# Reading a minibinder's interface with an Atribacterota protein

The binder covers a largely helical surface on a putative zinc-finger domain-containing protein from Atribacterota. Leucines, isoleucines, valines and aromatic rings line this surface, with charged side chains among them.

Target sequence: MDCKEAVEKLYLYLDGEILTPQERKDFEEHLRICRKCCEKFDFEKNLLNLIKSNCLDTPLPATLVNKVLTVINSF

Starting minibinder, 86 residues: SSERRAKAALVLLNIAAKFIEEAPLSEEAKSLIRRLKTEVENHPENMSAKTLGETAQLFLIVYSAFVKNGEDDKAERMEDLLDEAV

Co-folded model of the target and the binder:
């Protein structure tokens, strides 16, 4: 498994997609030997956890959410 | 293009970063936001739609933290800066 494939499996794993037992084993072994991919996995995992822990707590004004969407679509 | 997404993400992250020191968030949360900003600045070619969506959510998390803590003045200033960017 190369780093490009590892990043693809990383996103699937964090999104809750089911990896085969072989894919999971190969992915986990890649994380043990590749520091860059291990650091990216930890970062993405912690980022996702932060987002999940905050998503239900505060109602947001629709006008604000629309402004944010406008920015991400503007460029 | 990834560079276009990086530009949009940095608008949101630059605003969040202006308020991050005073944000009522854990140091872990602040560190993650600062690191994401640095990552996007250094590697705009790697910017995905997923990561752009995450930047939008992080902006809203900082905003909502101020509102929850009763710091509506800071939340309003974040929105004012966002208005200037649109």
């Amino acid at each position: 498994m190369d780093c490009k494939e590892a990043v693809e499996k990383l996103y699937l794993y964090l999104d809750g997609e089911i990896l085969t037992p072989q894919e999971r084993k190969d992915f986990e072994e890649h994380l043990r030997i590749c520091r860059k991919c291990c650091e990216k996995f930890d970062f993405e995992k912690n980022l996702l956890n932060l987002i999940k822990s905050n998503c239900l707590d505060t109602p947001l004004p629709a006008t604000l959410v629309n402004k944010v969407l406008t920015v991400i679509n503007s460029f | 293009s990834s560079e276009r997404r990086a530009k949009a993400a940095l608008v949101l992250l630059n605003i969040a970063a202006k308020f991050i020191e005073e944000a009522p968030l854990s140091e872990e949360a602040k560190s993650l936001i600062r690191r994401l900003k640095t990552e996007v600045e250094n590697h705009p070619e790697n910017m995905s739609a997923k990561t752009l969506g995450e930047t939008a959510q992080l902006f809203l998390i900082v905003y909502s933290a101020f509102v929850k803590n009763g710091e509506d003045d800071k939340a309003e200033r974040m929105e004012d800066l966002l208005d200037e960017a649109v």

Every structure and outcome here is computed, not measured.

Binder helix 1 lies against target V71 and F75, helices 2 and 3 cover the stretch from target F43 to I51, and helix 4 meets target K67. Each candidate is compared with the working design, the best so far, and its substitution carries forward only if it improves on that design.

## 1. I61->D

Does predicted binding go down after I61->D in binder helix 3? Yes, it goes down. The isoleucine rests against target L50, I51 and N54, while the aspartate variant cannot be placed reliably. A charge beside these mostly nonpolar residues probably costs too much to strip of water.

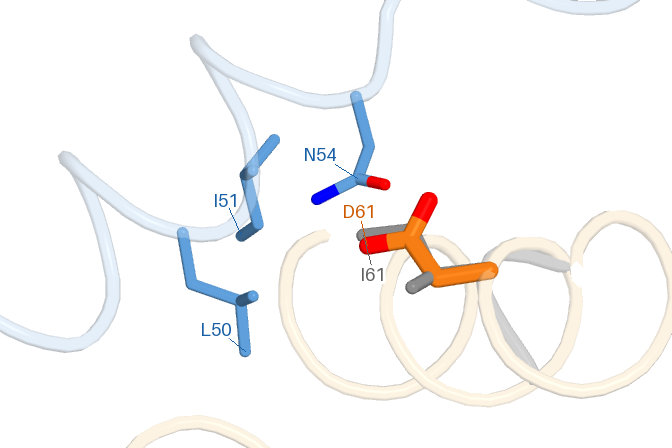
I61->D laid onto the earlier design's pose, with the old side chain gray, the new one orange and target L50, I51 and N54 blue. In every panel, a dashed line is a polar contact in that particular model; only those that persist from model to model count as bonds in the text.

## 2. D83->S

Is D83->S in binder helix 4 likely to reinforce the interaction? No, it is predicted to stay about the same. Serine replaces the salt bridge to target K67 with a hydrogen bond, and binder E79 gains a hydrogen bond to target T63. The negative charge here seems dispensable.

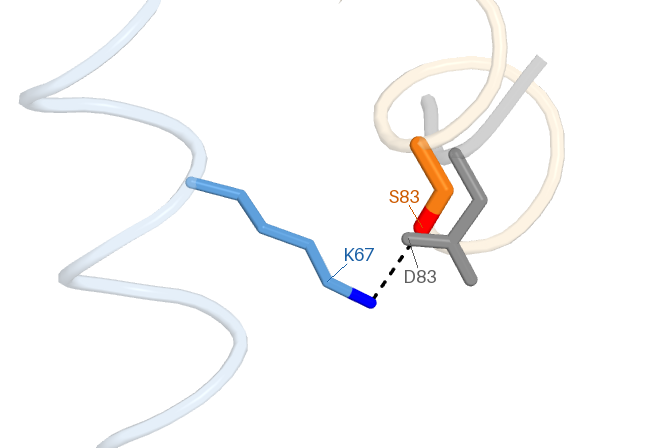
D83->S beside target K67.

## 3. L32->Q

Would L32->Q in helix 2 make a stronger or weaker binder? Weaker, by prediction. Leucine sits among target F43, N46 and L50, and with glutamine the modelled complex becomes uncertain. A polar amide is probably a poor cover for the target's ring and leucine.

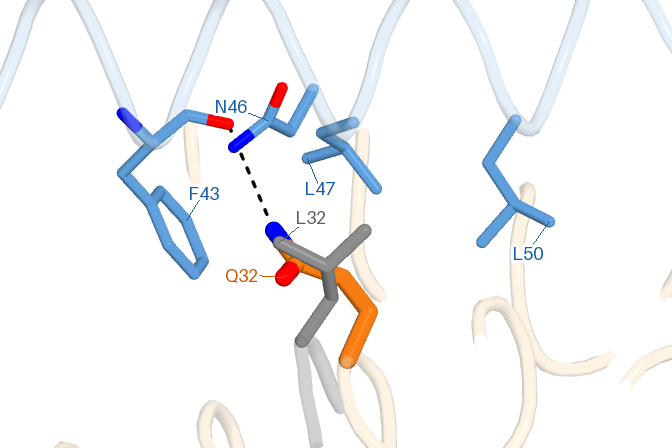
L32->Q with target F43, N46, L47 and L50.

## 4. L82->W

Does L82->W in binder helix 4 hurt binding? Yes, predicted binding suffers. Leucine lies against target K67 and V68. Tryptophan is also hydrophobic but may be too bulky, although there is no dependable structure of this candidate to confirm that.

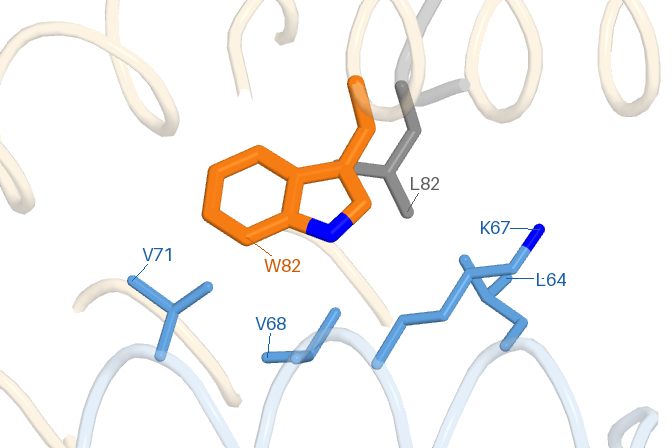
L82->W near target L64, K67, V68 and V71.

## 5. L32->E

After L32->E in binder helix 2, does predicted binding fall? Yes, it falls. A charge replaces the leucine that touches target F43, N46 and L50, and no trustworthy arrangement emerges. Together with the glutamine result, this suggests that the site needs a nonpolar side chain.

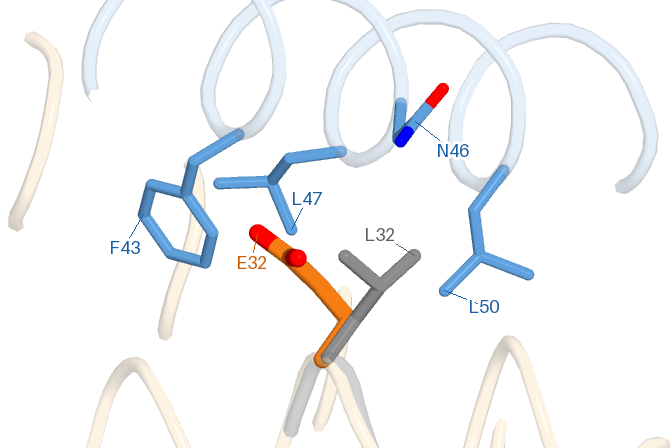
L32->E laid onto the earlier design's pose, with target F43, N46, L47 and L50.

## 6. D83->E

Should we expect D83->E in binder helix 4 to strengthen the interaction? No, the prediction hardly moves. The longer glutamate keeps the salt bridge to target K67, while elsewhere binder E39 comes close to the like charge of target E44. With serine also tolerated, position 83 looks permissive.

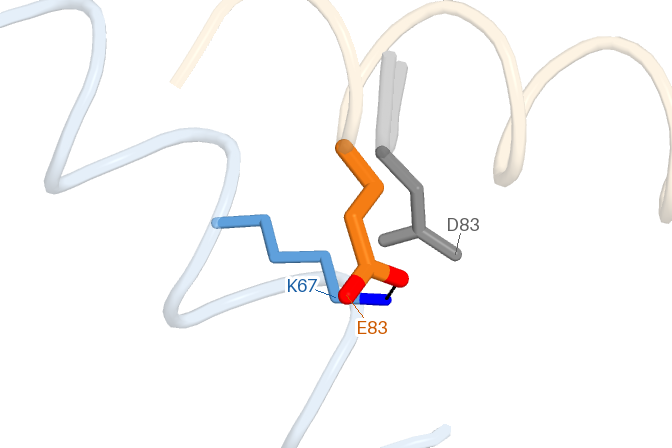
D83->E beside target K67.

## 7. L32->I

Is the binder stronger or weaker with L32->I in helix 2? Neither, as predicted binding is comparable. Isoleucine keeps target N46 and L50 and trades contact with F43 for L47. Since glutamine and glutamate both lose ground, hydrophobic character appears to matter more than exact branching. The starting sequence remains the working design.

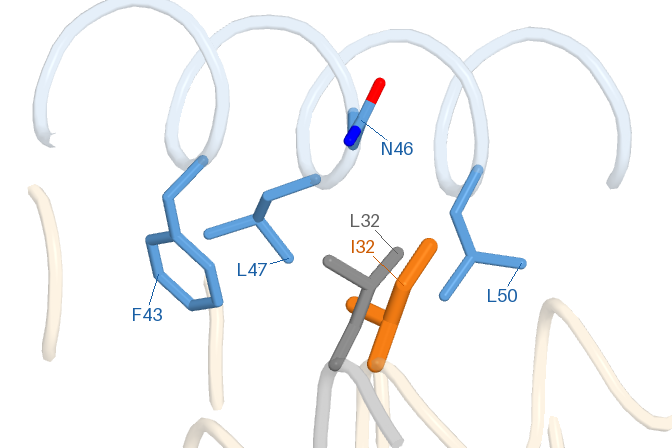
L32->I among target F43, N46, L47 and L50.

## 8. E54->K

Before ordering E54->K in binder helix 3, should we expect it to hurt? No, it helps predicted binding greatly, and this becomes the working design. Glutamate sits close to target E44, negative against negative. Lysine forms a salt bridge with E44 instead and still touches target I51, so turning repulsion into attraction probably explains the gain.

Nearby, binder E39 gains a salt bridge to target K40 and contact with F43, and binder L32 reaches target L47. Binder K50 loses its contact with target Y11.

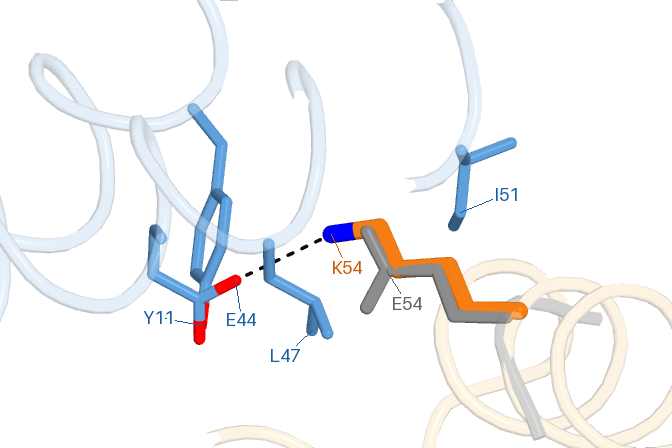
E54->K with target Y11, E44, L47 and I51.

## 9. K7->L

Does predicted binding drop with K7->L in binder helix 1? No, it stays roughly level. Lysine only grazes target F75, whereas leucine settles against the ring. The closer nonpolar contact brings no clear benefit, so lysine stays.

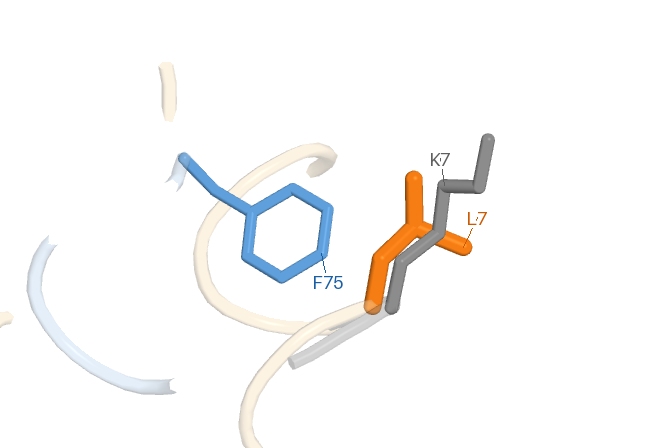
K7->L beside target F75.

## 10. T51->R

Is T51->R in binder helix 3 likely to reinforce the interaction? Yes, predicted binding improves, and the substitution carries forward. Threonine makes no consistent contact with the target. Arginine lies against target Y11 and forms a salt bridge with target E44, so its reach and positive charge probably both contribute.

Binder I33 and N46 also pick up target L50 and Y11, respectively. Binder K50 exchanges its salt bridge with target D15 for a backbone hydrogen bond, and binder L12 and L36 lose touch with target V68 and F43.

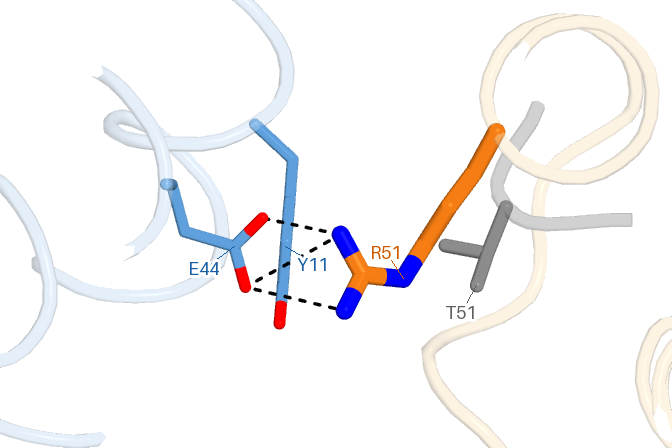
T51->R with target Y11 and E44.

## 11. E39->R

Would E39->R in helix 2 leave the binder stronger or weaker? It is predicted to be weaker. Both side chains touch target F43, but glutamate pairs with target K40, while arginine puts a positive charge beside it. That repulsion is the likely cause, and a restored salt bridge between binder K50 and target D15 does not make up the loss.

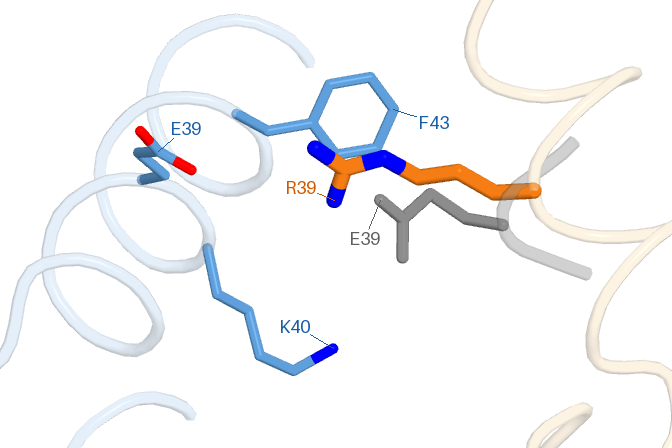
Binder E39->R with target E39, K40 and F43.

## 12. N46->E

Does N46->E, in the binder loop before helix 3, harm binding? No, predicted binding improves by a wide margin, and this becomes the working design. Asparagine simply touches target Y11. Glutamate keeps that contact, hydrogen-bonds to Y11, reaches target V7 and forms a salt bridge with target K40. These gains appear to outweigh a new approach of like charges between binder E39 and target E44.

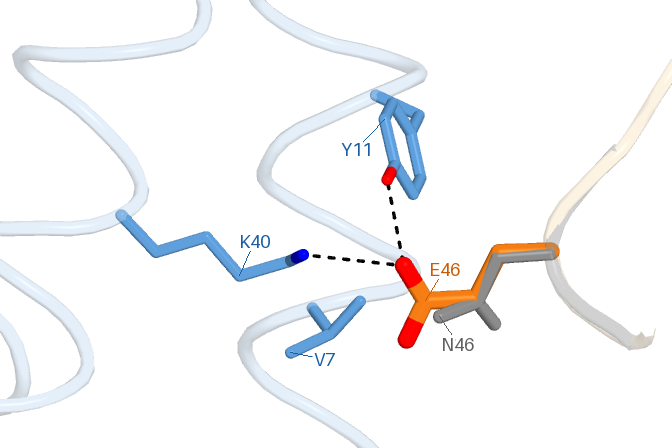
Binder N46->E with target V7, Y11 and K40.

## 13. A29->L

Does predicted binding decline after A29->L in binder helix 2? Yes, sharply. Both residues touch target L50. Binder E28 gains contact with L50 as binder I33 loses it, and binder A56 parts from target I72. The larger side chain may disturb a close fit, but the contacts alone do not explain so large a loss.

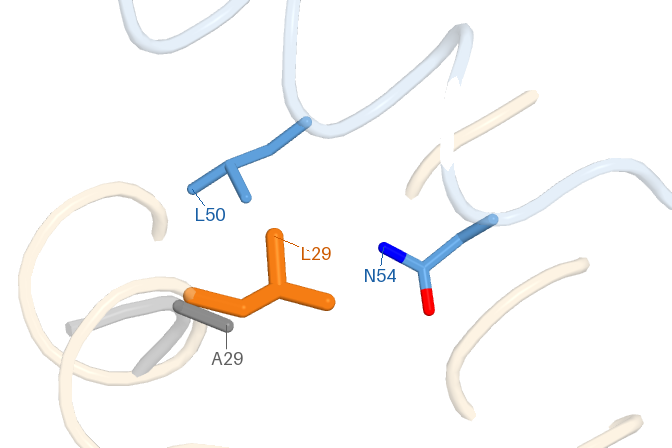
A29->L near target L50 and N54.

## 14. A8->V

Is A8->V in binder helix 1 likely to strengthen the interaction? No, it is predicted to undermine it. Valine adds target I72 to alanine's contacts with V71 and F75. However, binder V11 loses both V71 and F75, and binder L12 loses V71. The extra bulk seems to hold its neighbours away from the target.

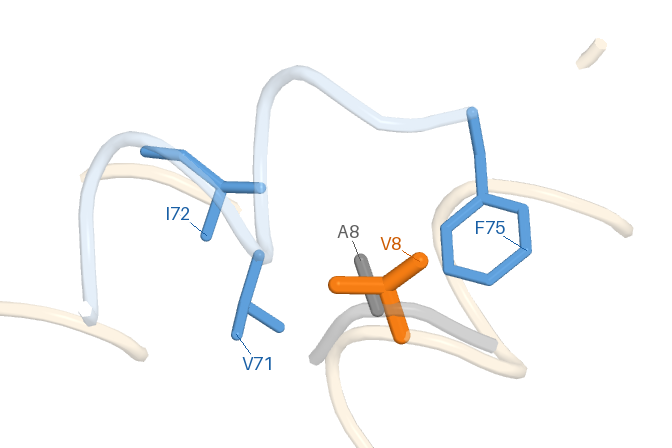
A8->V with target V71, I72 and F75.

## 15. L58->K

Would you call the binder stronger or weaker with L58->K in helix 3? Much weaker, by prediction. Leucine nestles among target L47, L50 and I51, and the lysine variant has no reliable placement. Burying a charge in this hydrophobic cluster is probably very costly.

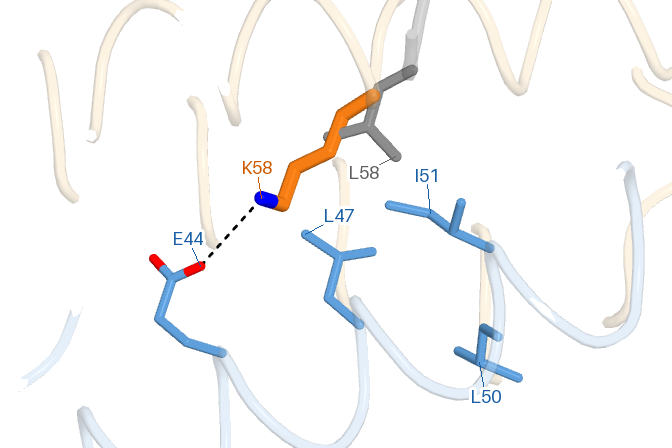
L58->K near target E44, L47, L50 and I51.

## 16. E79->W

Would ordering E79->W in binder helix 4 cost us binding? Yes, predicted binding suffers. Tryptophan keeps contact with target L64 and K67 and adds P61 and T63, but it gives up the salt bridge to K67. Binder A56 also loses target I72. The wider coverage apparently does not repay these losses.

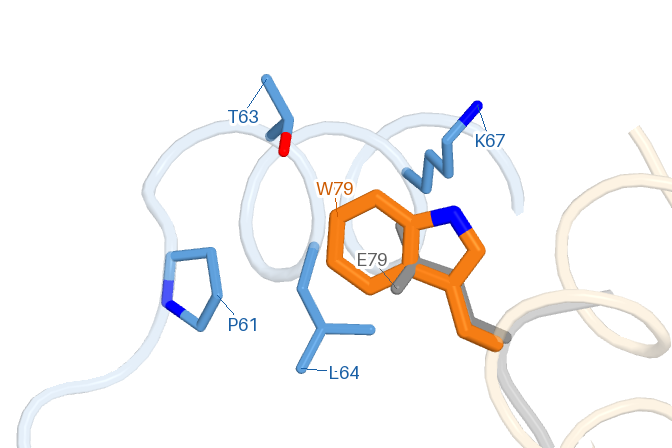
E79->W with target P61, T63, L64 and K67.

## 17. F59->V

Does predicted binding go down with F59->V in binder helix 3? No, it holds about level. Phenylalanine touches target V68, while the shorter valine has no lasting target contact. Binder L12 picks up target V68 and I72, which may compensate for this and for other contacts lost nearby. The working design keeps phenylalanine.

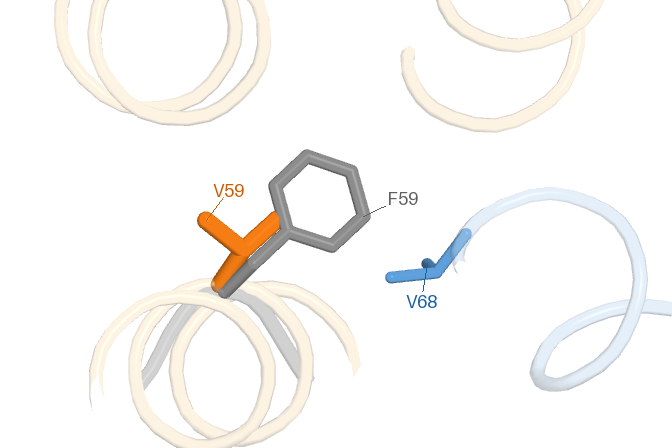
F59->V beside target V68.

## 18. K54->E

Is K54->E, which restores the starting residue in binder helix 3, likely to reinforce the interaction? No, predicted binding is far weaker. In the current working design, lysine pairs with target D15. Glutamate still touches target I51 but loses that salt bridge, and binder E39 loses its bridge to target K40, although binder K50 takes up D15. Both directions of this swap suggest that the target's acidic patch favors a positive partner here.

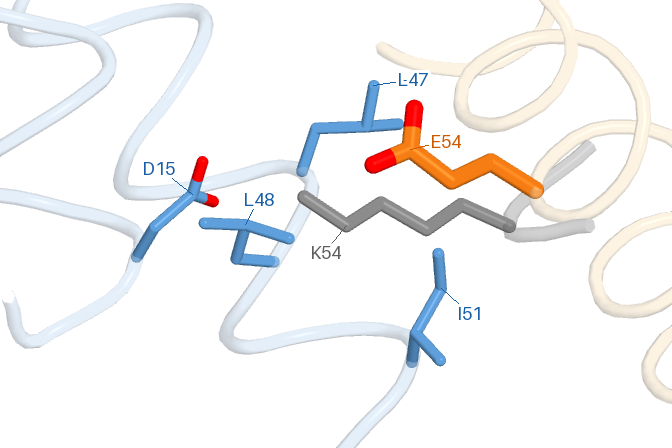
K54->E with target D15, L47, L48 and I51.

## 19. A56->I

Does A56->I in helix 3 give a stronger or weaker binder? Neither, since the prediction is comparable. Isoleucine keeps target I72 and adds V68. Binder A8 and L12 shift from target V71 to I72 and V68, respectively, and binder E79 loses target L64. The gains and losses seem to cancel, and alanine stays.

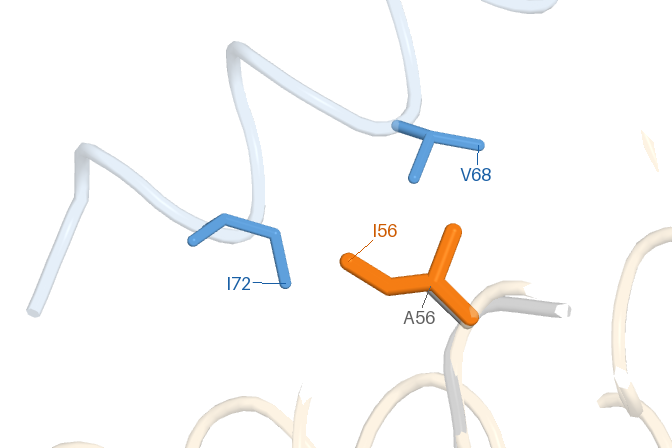
A56->I with target V68 and I72.

## What this target wants from a binder

The best design in the series carries N46->E/T51->R/E54->K. It is predicted to bind far better than the start, and its interface is modelled with confidence.

Final sequence: SSERRAKAALVLLNIAAKFIEEAPLSEEAKSLIRRLKTEVENHPEEMSAKRLGKTAQLFLIVYSAFVKNGEDDKAERMEDLLDEAV

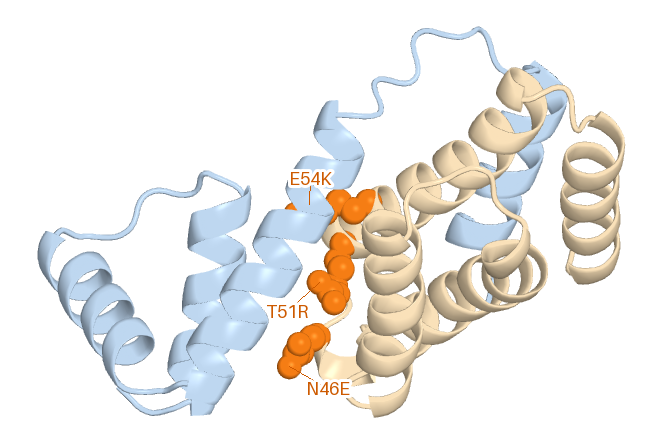
The final complex, with the target pale blue, the binder pale orange and the side chains of N46->E/T51->R/E54->K as orange spheres.

The predictions favor a hydrophobic centre, with binder L32, L58 and I61 covering target F43, L47, L50 and I51. Isoleucine also serves at 32, but every polar or charged replacement tried at these positions ranks lower.

Beside that centre, they favor charges matched to their local partners. Binder R51 and K54 supply long, positive side chains for target E44 and D15, while binder E39 and E46 supply acids for target K40. Binder E46 and R51 also hydrogen-bond to target Y11. Near target K67, glutamate is preferred to tryptophan at binder position 79.

They also favor keeping alanine at binder positions 8 and 29 and leucine at 82, where larger replacements fare worse. Binder positions 7, 56, 59 and 83 tolerate the substitutions tried without clear gain. Above all, the predictions argue against burying polar groups in the centre, facing the target's charged patches with like charges, and adding bulk where the fit already appears close.